Scientist: The target is the hydrogenase maturation protein HypC from Clostridia: MCIAVPAQVIKVTENKALVNFGGVNIKVDTSLVDVLNIGDYILLHAGCAIEKLNKKEAQKTLELFEHILKDE

The starting binder is a nanobody, numbered sequentially along its chain: QVQLQESGGGLVQAGGSLRLSCAASGTISKVGLMGWYRQAPGKERELVAGIVLGAMPLYADSVKGRFTISRDNAKNTVYLQMNSLKPEDTAVYYCAVSRSILNLGPERIDYWGQGTQVTVSS

In silico complex, binder last:
Amino acid sequence: MCIAVPAQVIKVTENKALVNFGGVNIKVDTSLVDVLNIGDYILLHAGCAIEKLNKKEAQKTLELFEHILKDE
Amino acid sequence: QVQLQESGGGLVQAGGSLRLSCAASGTISKVGLMGWYRQAPGKERELVAGIVLGAMPLYADSVKGRFTISRDNAKNTVYLQMNSLKPEDTAVYYCAVSRSILNLGPERIDYWGQGTQVTVSS
Repeated sequence: MCIAVPAQVIKVTENKALVNFGGVNIKVDTSLVDVLNIGDYILLHAGCAIEKLNKKEAQKTLELFEHILKDE
Repeated sequence: QVQLQESGGGLVQAGGSLRLSCAASGTISKVGLMGWYRQAPGKERELVAGIVLGAMPLYADSVKGRFTISRDNAKNTVYLQMNSLKPEDTAVYYCAVSRSILNLGPERIDYWGQGTQVTVSS
């Protein structure tokens, strides 16, 4: 099963970015996505940004994961 | 209640390796993260490596390429293989479980192990 999680870009360099996931800053490879800007959301998988998301998509995805974790 | 039992710490020379293990027991609901934090003297506890949603490994930049987190097939046990150890890796390493992925700061972690000392000498 392939799991990817939303994270927010806080710093961008040539082929890497620093992203925030859960309050933790993580350096990720960005070679699989086009131009990123500070504040953009991405899907993080295996140390790479694999897709860009808008804020609503990112928020819905995080809410879904939290719902699954809390589901009785 | 979840109980976390760590093992594998110790003293090692720079360039050496250690393997930490953490077994979880008790009543475990779904897990957002299970992994390892560390705390050096005078510093805040920081994430080292974790397995997010039971599947996705996550590493602090300072350990990426040197440390590998893995999970036992008989789940509820995680391992941290620490290679190419440096003196700056010296810290107490804590196993951690969170039931959420929204805040992985140490103040929001639901369960901690007792900690195991890792000391890397030059």

Where do they meet?

Colleague: Every structure and binding effect here is computed, not measured. The binder's V52 and L58 in CDR2, with I101 and L104 in CDR3, surround target F21. Binder L53 lies against target I3, F65 and L69, and framework D61 forms a salt bridge with target K27. This design is our first baseline.

Scientist: Where does S100→G stand against it?

Colleague: Behind, in predicted binding. This CDR3 serine hydrogen-bonds to target E66. Glycine removes the hydroxyl and may loosen the loop, though the variant has no reliable pose to confirm that.

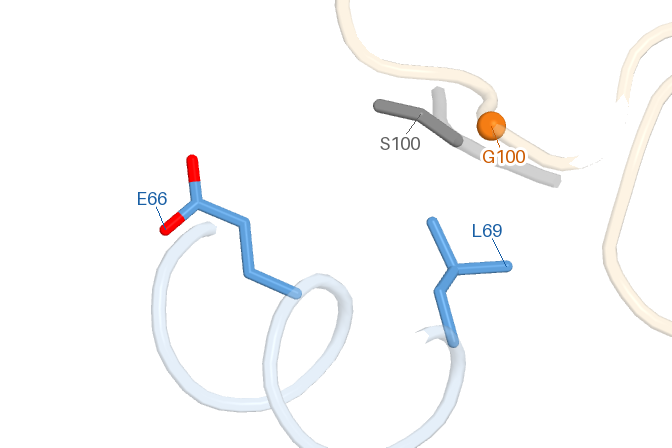
S100→G beside target E66 and L69, with the old side chain gray, the new one orange and target residues blue. The close-ups each come from a single predicted structure, whose polar contacts are dashed; the text follows the consensus of the predictions, so the two can differ.

Scientist: Is binding enhanced by L53→I with I101→E?

Colleague: No, it is predicted to fall sharply. Both original residues touch target F65, and binder I101 also meets target F21. The new pose is uncertain. Burying a charge among aromatic rings is probably costly, but the two mutations' effects can't be separated.

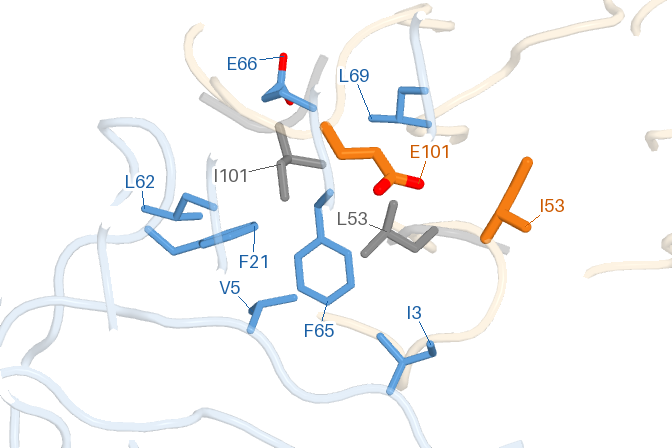
L53→I and I101→E laid onto the baseline pose, near target I3, F21, F65 and L69.

Scientist: What's R99→W likely to do to binding?

Colleague: Likely diminish it. The CDR3 arginine only grazes target L69, and the variant can't be placed reliably, so contacts don't explain the loss.

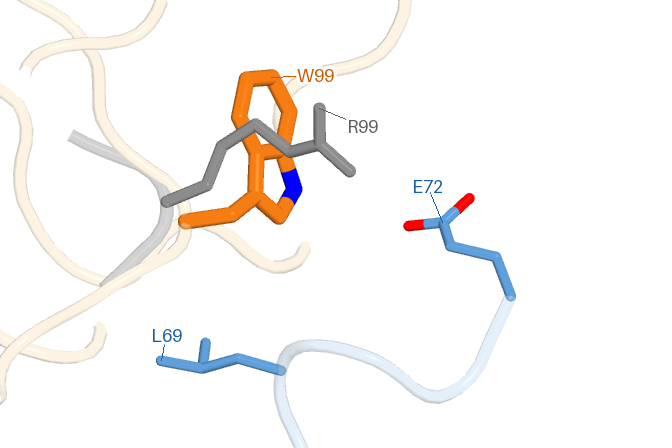
R99→W near target L69 and E72.

Scientist: Is V52→N a gain or a loss?

Colleague: A large predicted loss. The valine rests against target F21. No dependable pose emerges with asparagine, whose amide may give up water there without finding hydrogen-bond partners.

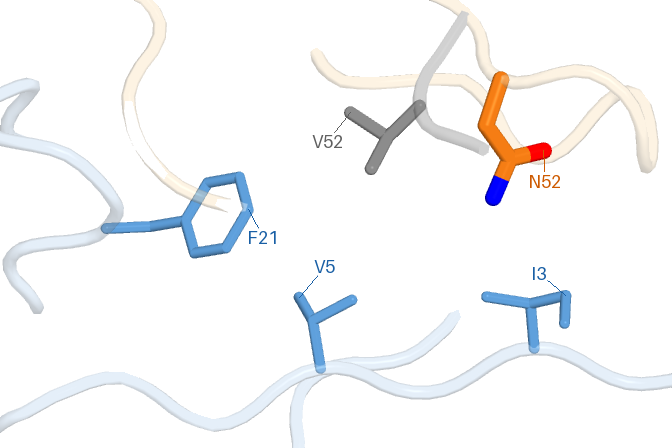
V52→N laid onto the baseline pose, near target I3, V5 and F21.

Scientist: What is the expected affinity change for I101→F?

Colleague: A large decrease. Isoleucine fits against target F21 and F65 while its backbone hydrogen-bonds to E66. The variant's placement is unclear, but phenylalanine is also hydrophobic, which suggests that size and shape matter here.

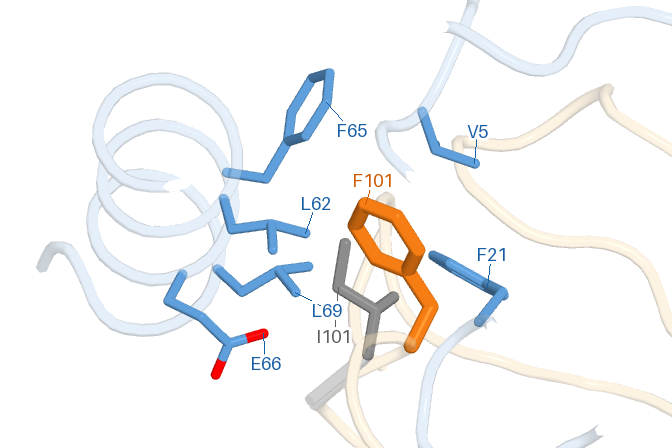
I101→F laid onto the baseline pose, near target F21, F65 and E66.

Scientist: True or false: L104→T costs some binding.

Colleague: True, and the predicted loss is large. Leucine covers target F21 and makes a backbone-to-backbone hydrogen bond with G22. The shorter, more polar threonine probably covers the ring poorly, although its contacts are unresolved.

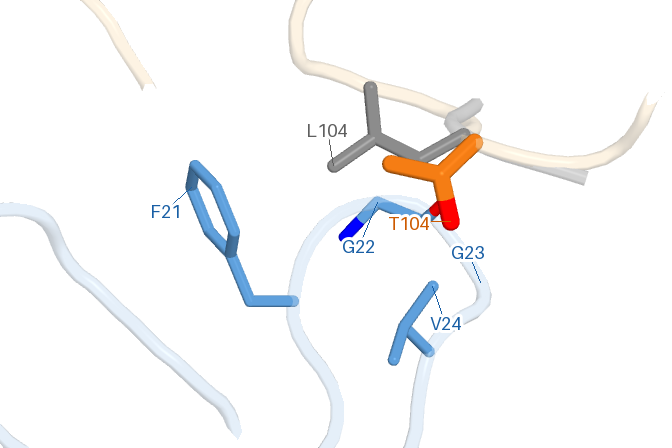
L104→T near target F21, G22 and V24.

Scientist: Where does M56→W stand?

Colleague: Behind the baseline, as modelled. This flexible CDR2 methionine nestles against target V5 and L44. A broad, rigid tryptophan may not fit, but there is no trustworthy pose to check.

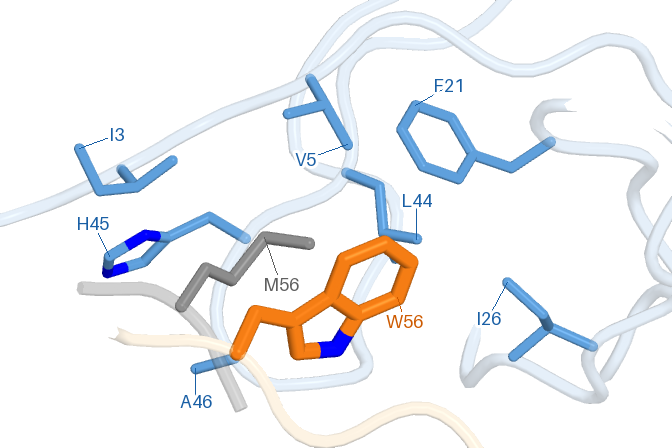
M56→W near target V5, F21 and L44.

Scientist: Does L102→V with G105→F enhance binding?

Colleague: No, predicted binding is greatly diminished. In CDR3, L102 leans on target L62 and E66, while G105 brushes target G22. Valine shortens the reach and phenylalanine may crowd the loop. With the pose unsettled, either or both could be responsible.

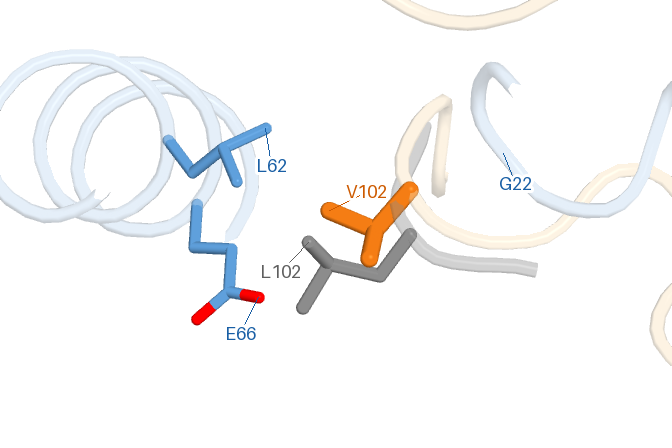
L102→V near target G22, L62 and E66.

Scientist: What are L58→I and L102→T likely to do together?

Colleague: Likely enhance binding. Binder I58 keeps the contacts with target F21 and I26, and binder T102 keeps those with target L62 and E66. Binder L104 gains packing against target G22 and V24, suggesting a snugger fit. Neither mutation earns the credit alone, and both enter the baseline.

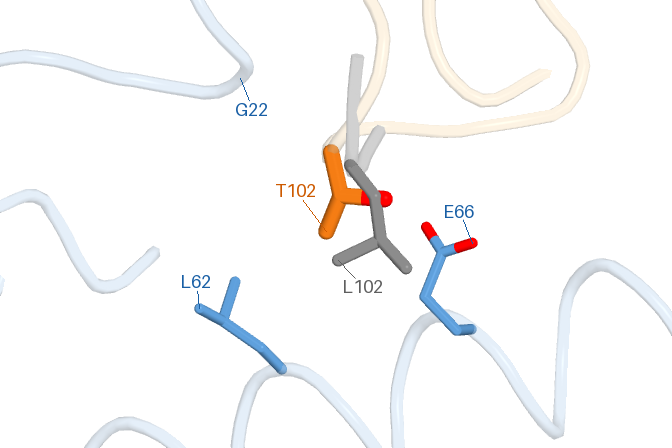
L102→T near target G22, L62 and E66.

Scientist: Is S98→K a gain or a loss?

Colleague: A loss, by prediction. Neither residue at this CDR3 position steadily touches the target. Hydrogen bonds appear from binder K30 to target I68 and from the binder's T102 backbone to target E66, so the contacts leave the loss unexplained.

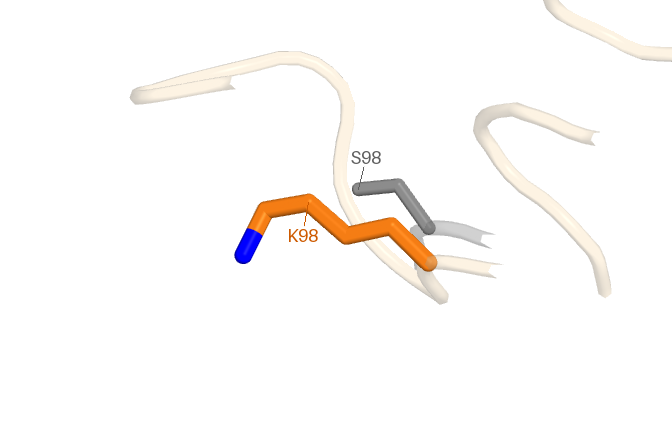
S98→K, with no target residue close enough to draw.

Scientist: What affinity change is expected for E107→G?

Colleague: An increase, so it joins the baseline. This CDR3 position has no lasting target contact before or after, though binder K30 gains a hydrogen bond to the target's I68 backbone. The benefit may be indirect, through loop flexibility or removal of a charge.

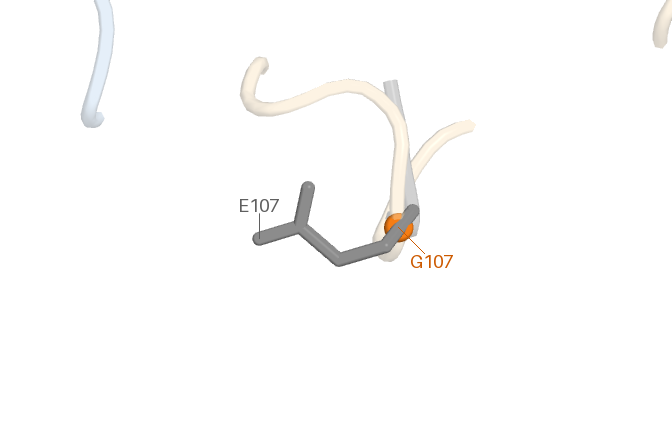
E107→G, with no target residue close enough to draw.

Scientist: True or false: K30→G costs some binding.

Colleague: False; it is predicted to gain binding, and it is carried forward. This CDR1 position trades its bond to target I68 and packing against L69 for a backbone hydrogen bond to target E72. Binder S29 also bonds to E72's backbone, while binder T102 loses target L62. Glycine may let the loop settle against the target's C-terminus.

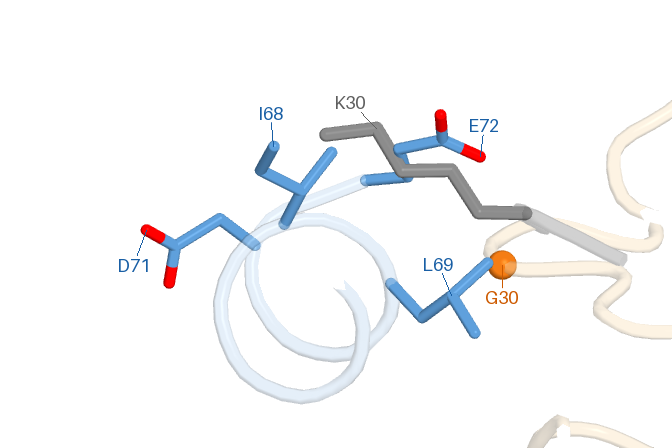
K30→G near target I68, L69 and E72.

Scientist: Where does I101→L stand relative to that baseline?

Colleague: Behind it in predicted binding. Both isomers touch target F21, L62 and F65 and keep the backbone bond to E66, but neighbouring binder T102 loses its packing against target E66. The different branching may nudge the loop.

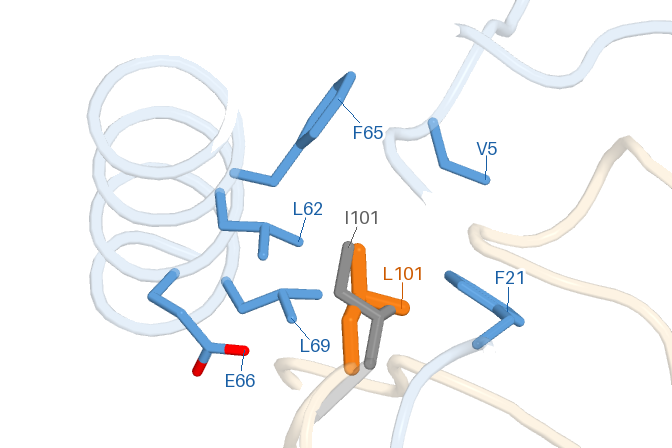
I101→L near target F21, L62, F65 and E66.

Scientist: Is binding enhanced by A55→Y?

Colleague: No, computed binding is diminished. The CDR2 alanine sits against target I3, whereas tyrosine only skims target M1. Binder M56 loses target I3 too. Binder T102 gains contacts with target L62 and E66, apparently too little to compensate.

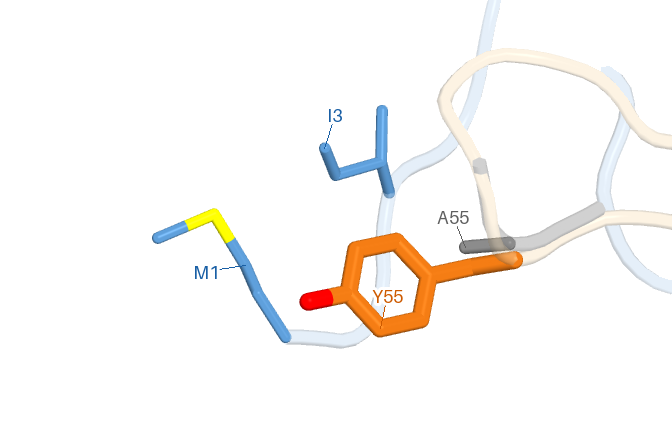
A55→Y near target M1 and I3.

Scientist: What's L53→R likely to do?

Colleague: Likely diminish binding severely. Leucine bridges target I3, F65 and L69. The variant has no convincing pose, and that oily patch presumably offers arginine's charge no partner.

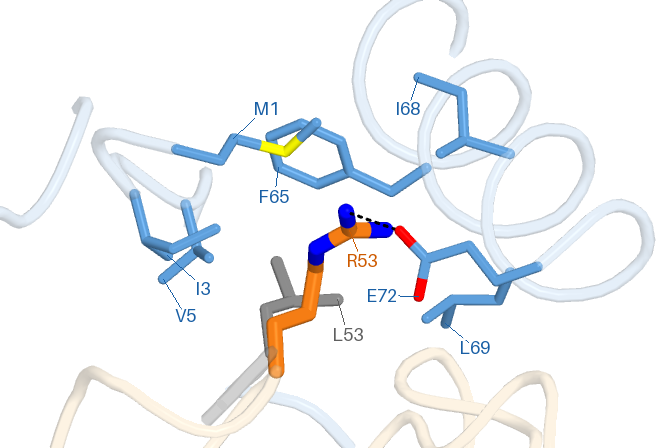
L53→R near target I3, F65 and L69.

Scientist: Is V52→A a gain or a loss?

Colleague: A large modelled loss. Alanine still touches target F21, but binder I101 no longer does. Binder M56 shifts from target I3 to F21, and the binder's T102 backbone gains a bond to target E66. Taken with the asparagine variant, this suggests that both valine's bulk and its nonpolar character support the cluster.

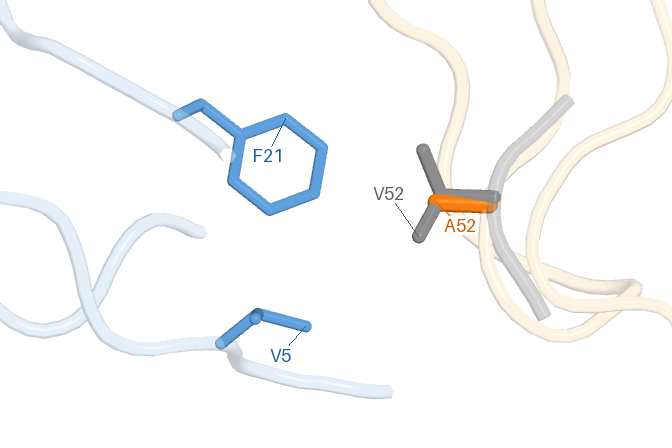
V52→A near target V5 and F21.

Scientist: What is the expected affinity change for S29→K with T102→L?

Colleague: None to speak of, so the baseline stays. Binder K29 still touches target E72 but lacks serine's hydrogen bond, while binder L102 keeps target E66 and regains L62. The effects may cancel, or both may be small.

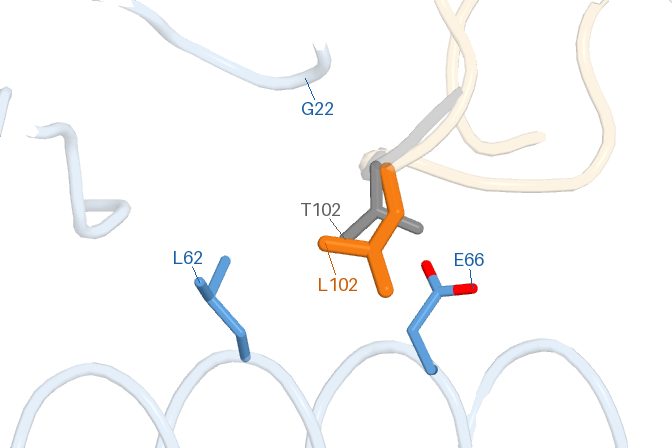
T102→L near target G22, L62 and E66.

Scientist: Which design is best overall?

Colleague: The one carrying K30→G, L58→I, L102→T and E107→G. It is predicted to bind far better than the start, with a confidently modelled interface: QVQLQESGGGLVQAGGSLRLSCAASGTISGVGLMGWYRQAPGKERELVAGIVLGAMPIYADSVKGRFTISRDNAKNTVYLQMNSLKPEDTAVYYCAVSRSITNLGPGRIDYWGQGTQVTVSS

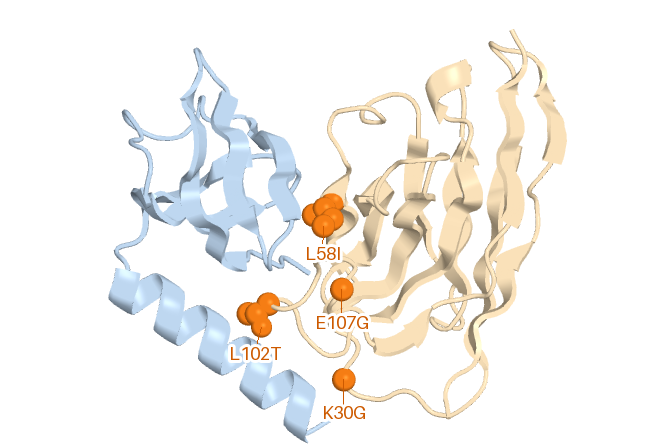
The final complex, with the target pale blue, the binder pale orange and side chains that differ from the start as orange spheres.

Scientist: So what does this target want from a binder?

Colleague: The predictions favor closely fitted aliphatic side chains around target F21, supplied by binder V52, I58, I101 and L104. Beside them, they favor binder L53 against target I3, F65 and L69, with a small A55 and a flexible M56.

At the edges, the favored design has polar links: binder S29 and G30 to target E72, and binder D61 to target K27. Serine is preferred over glycine at binder position 100 and glycine over glutamate at 107, while 102 appears to accept threonine or leucine.

The predictions argue against the bulky substitutions at binder positions 55, 56, 98 and 99, and above all against putting charged or polar groups into the hydrophobic centre, shrinking V52 or reshaping I101.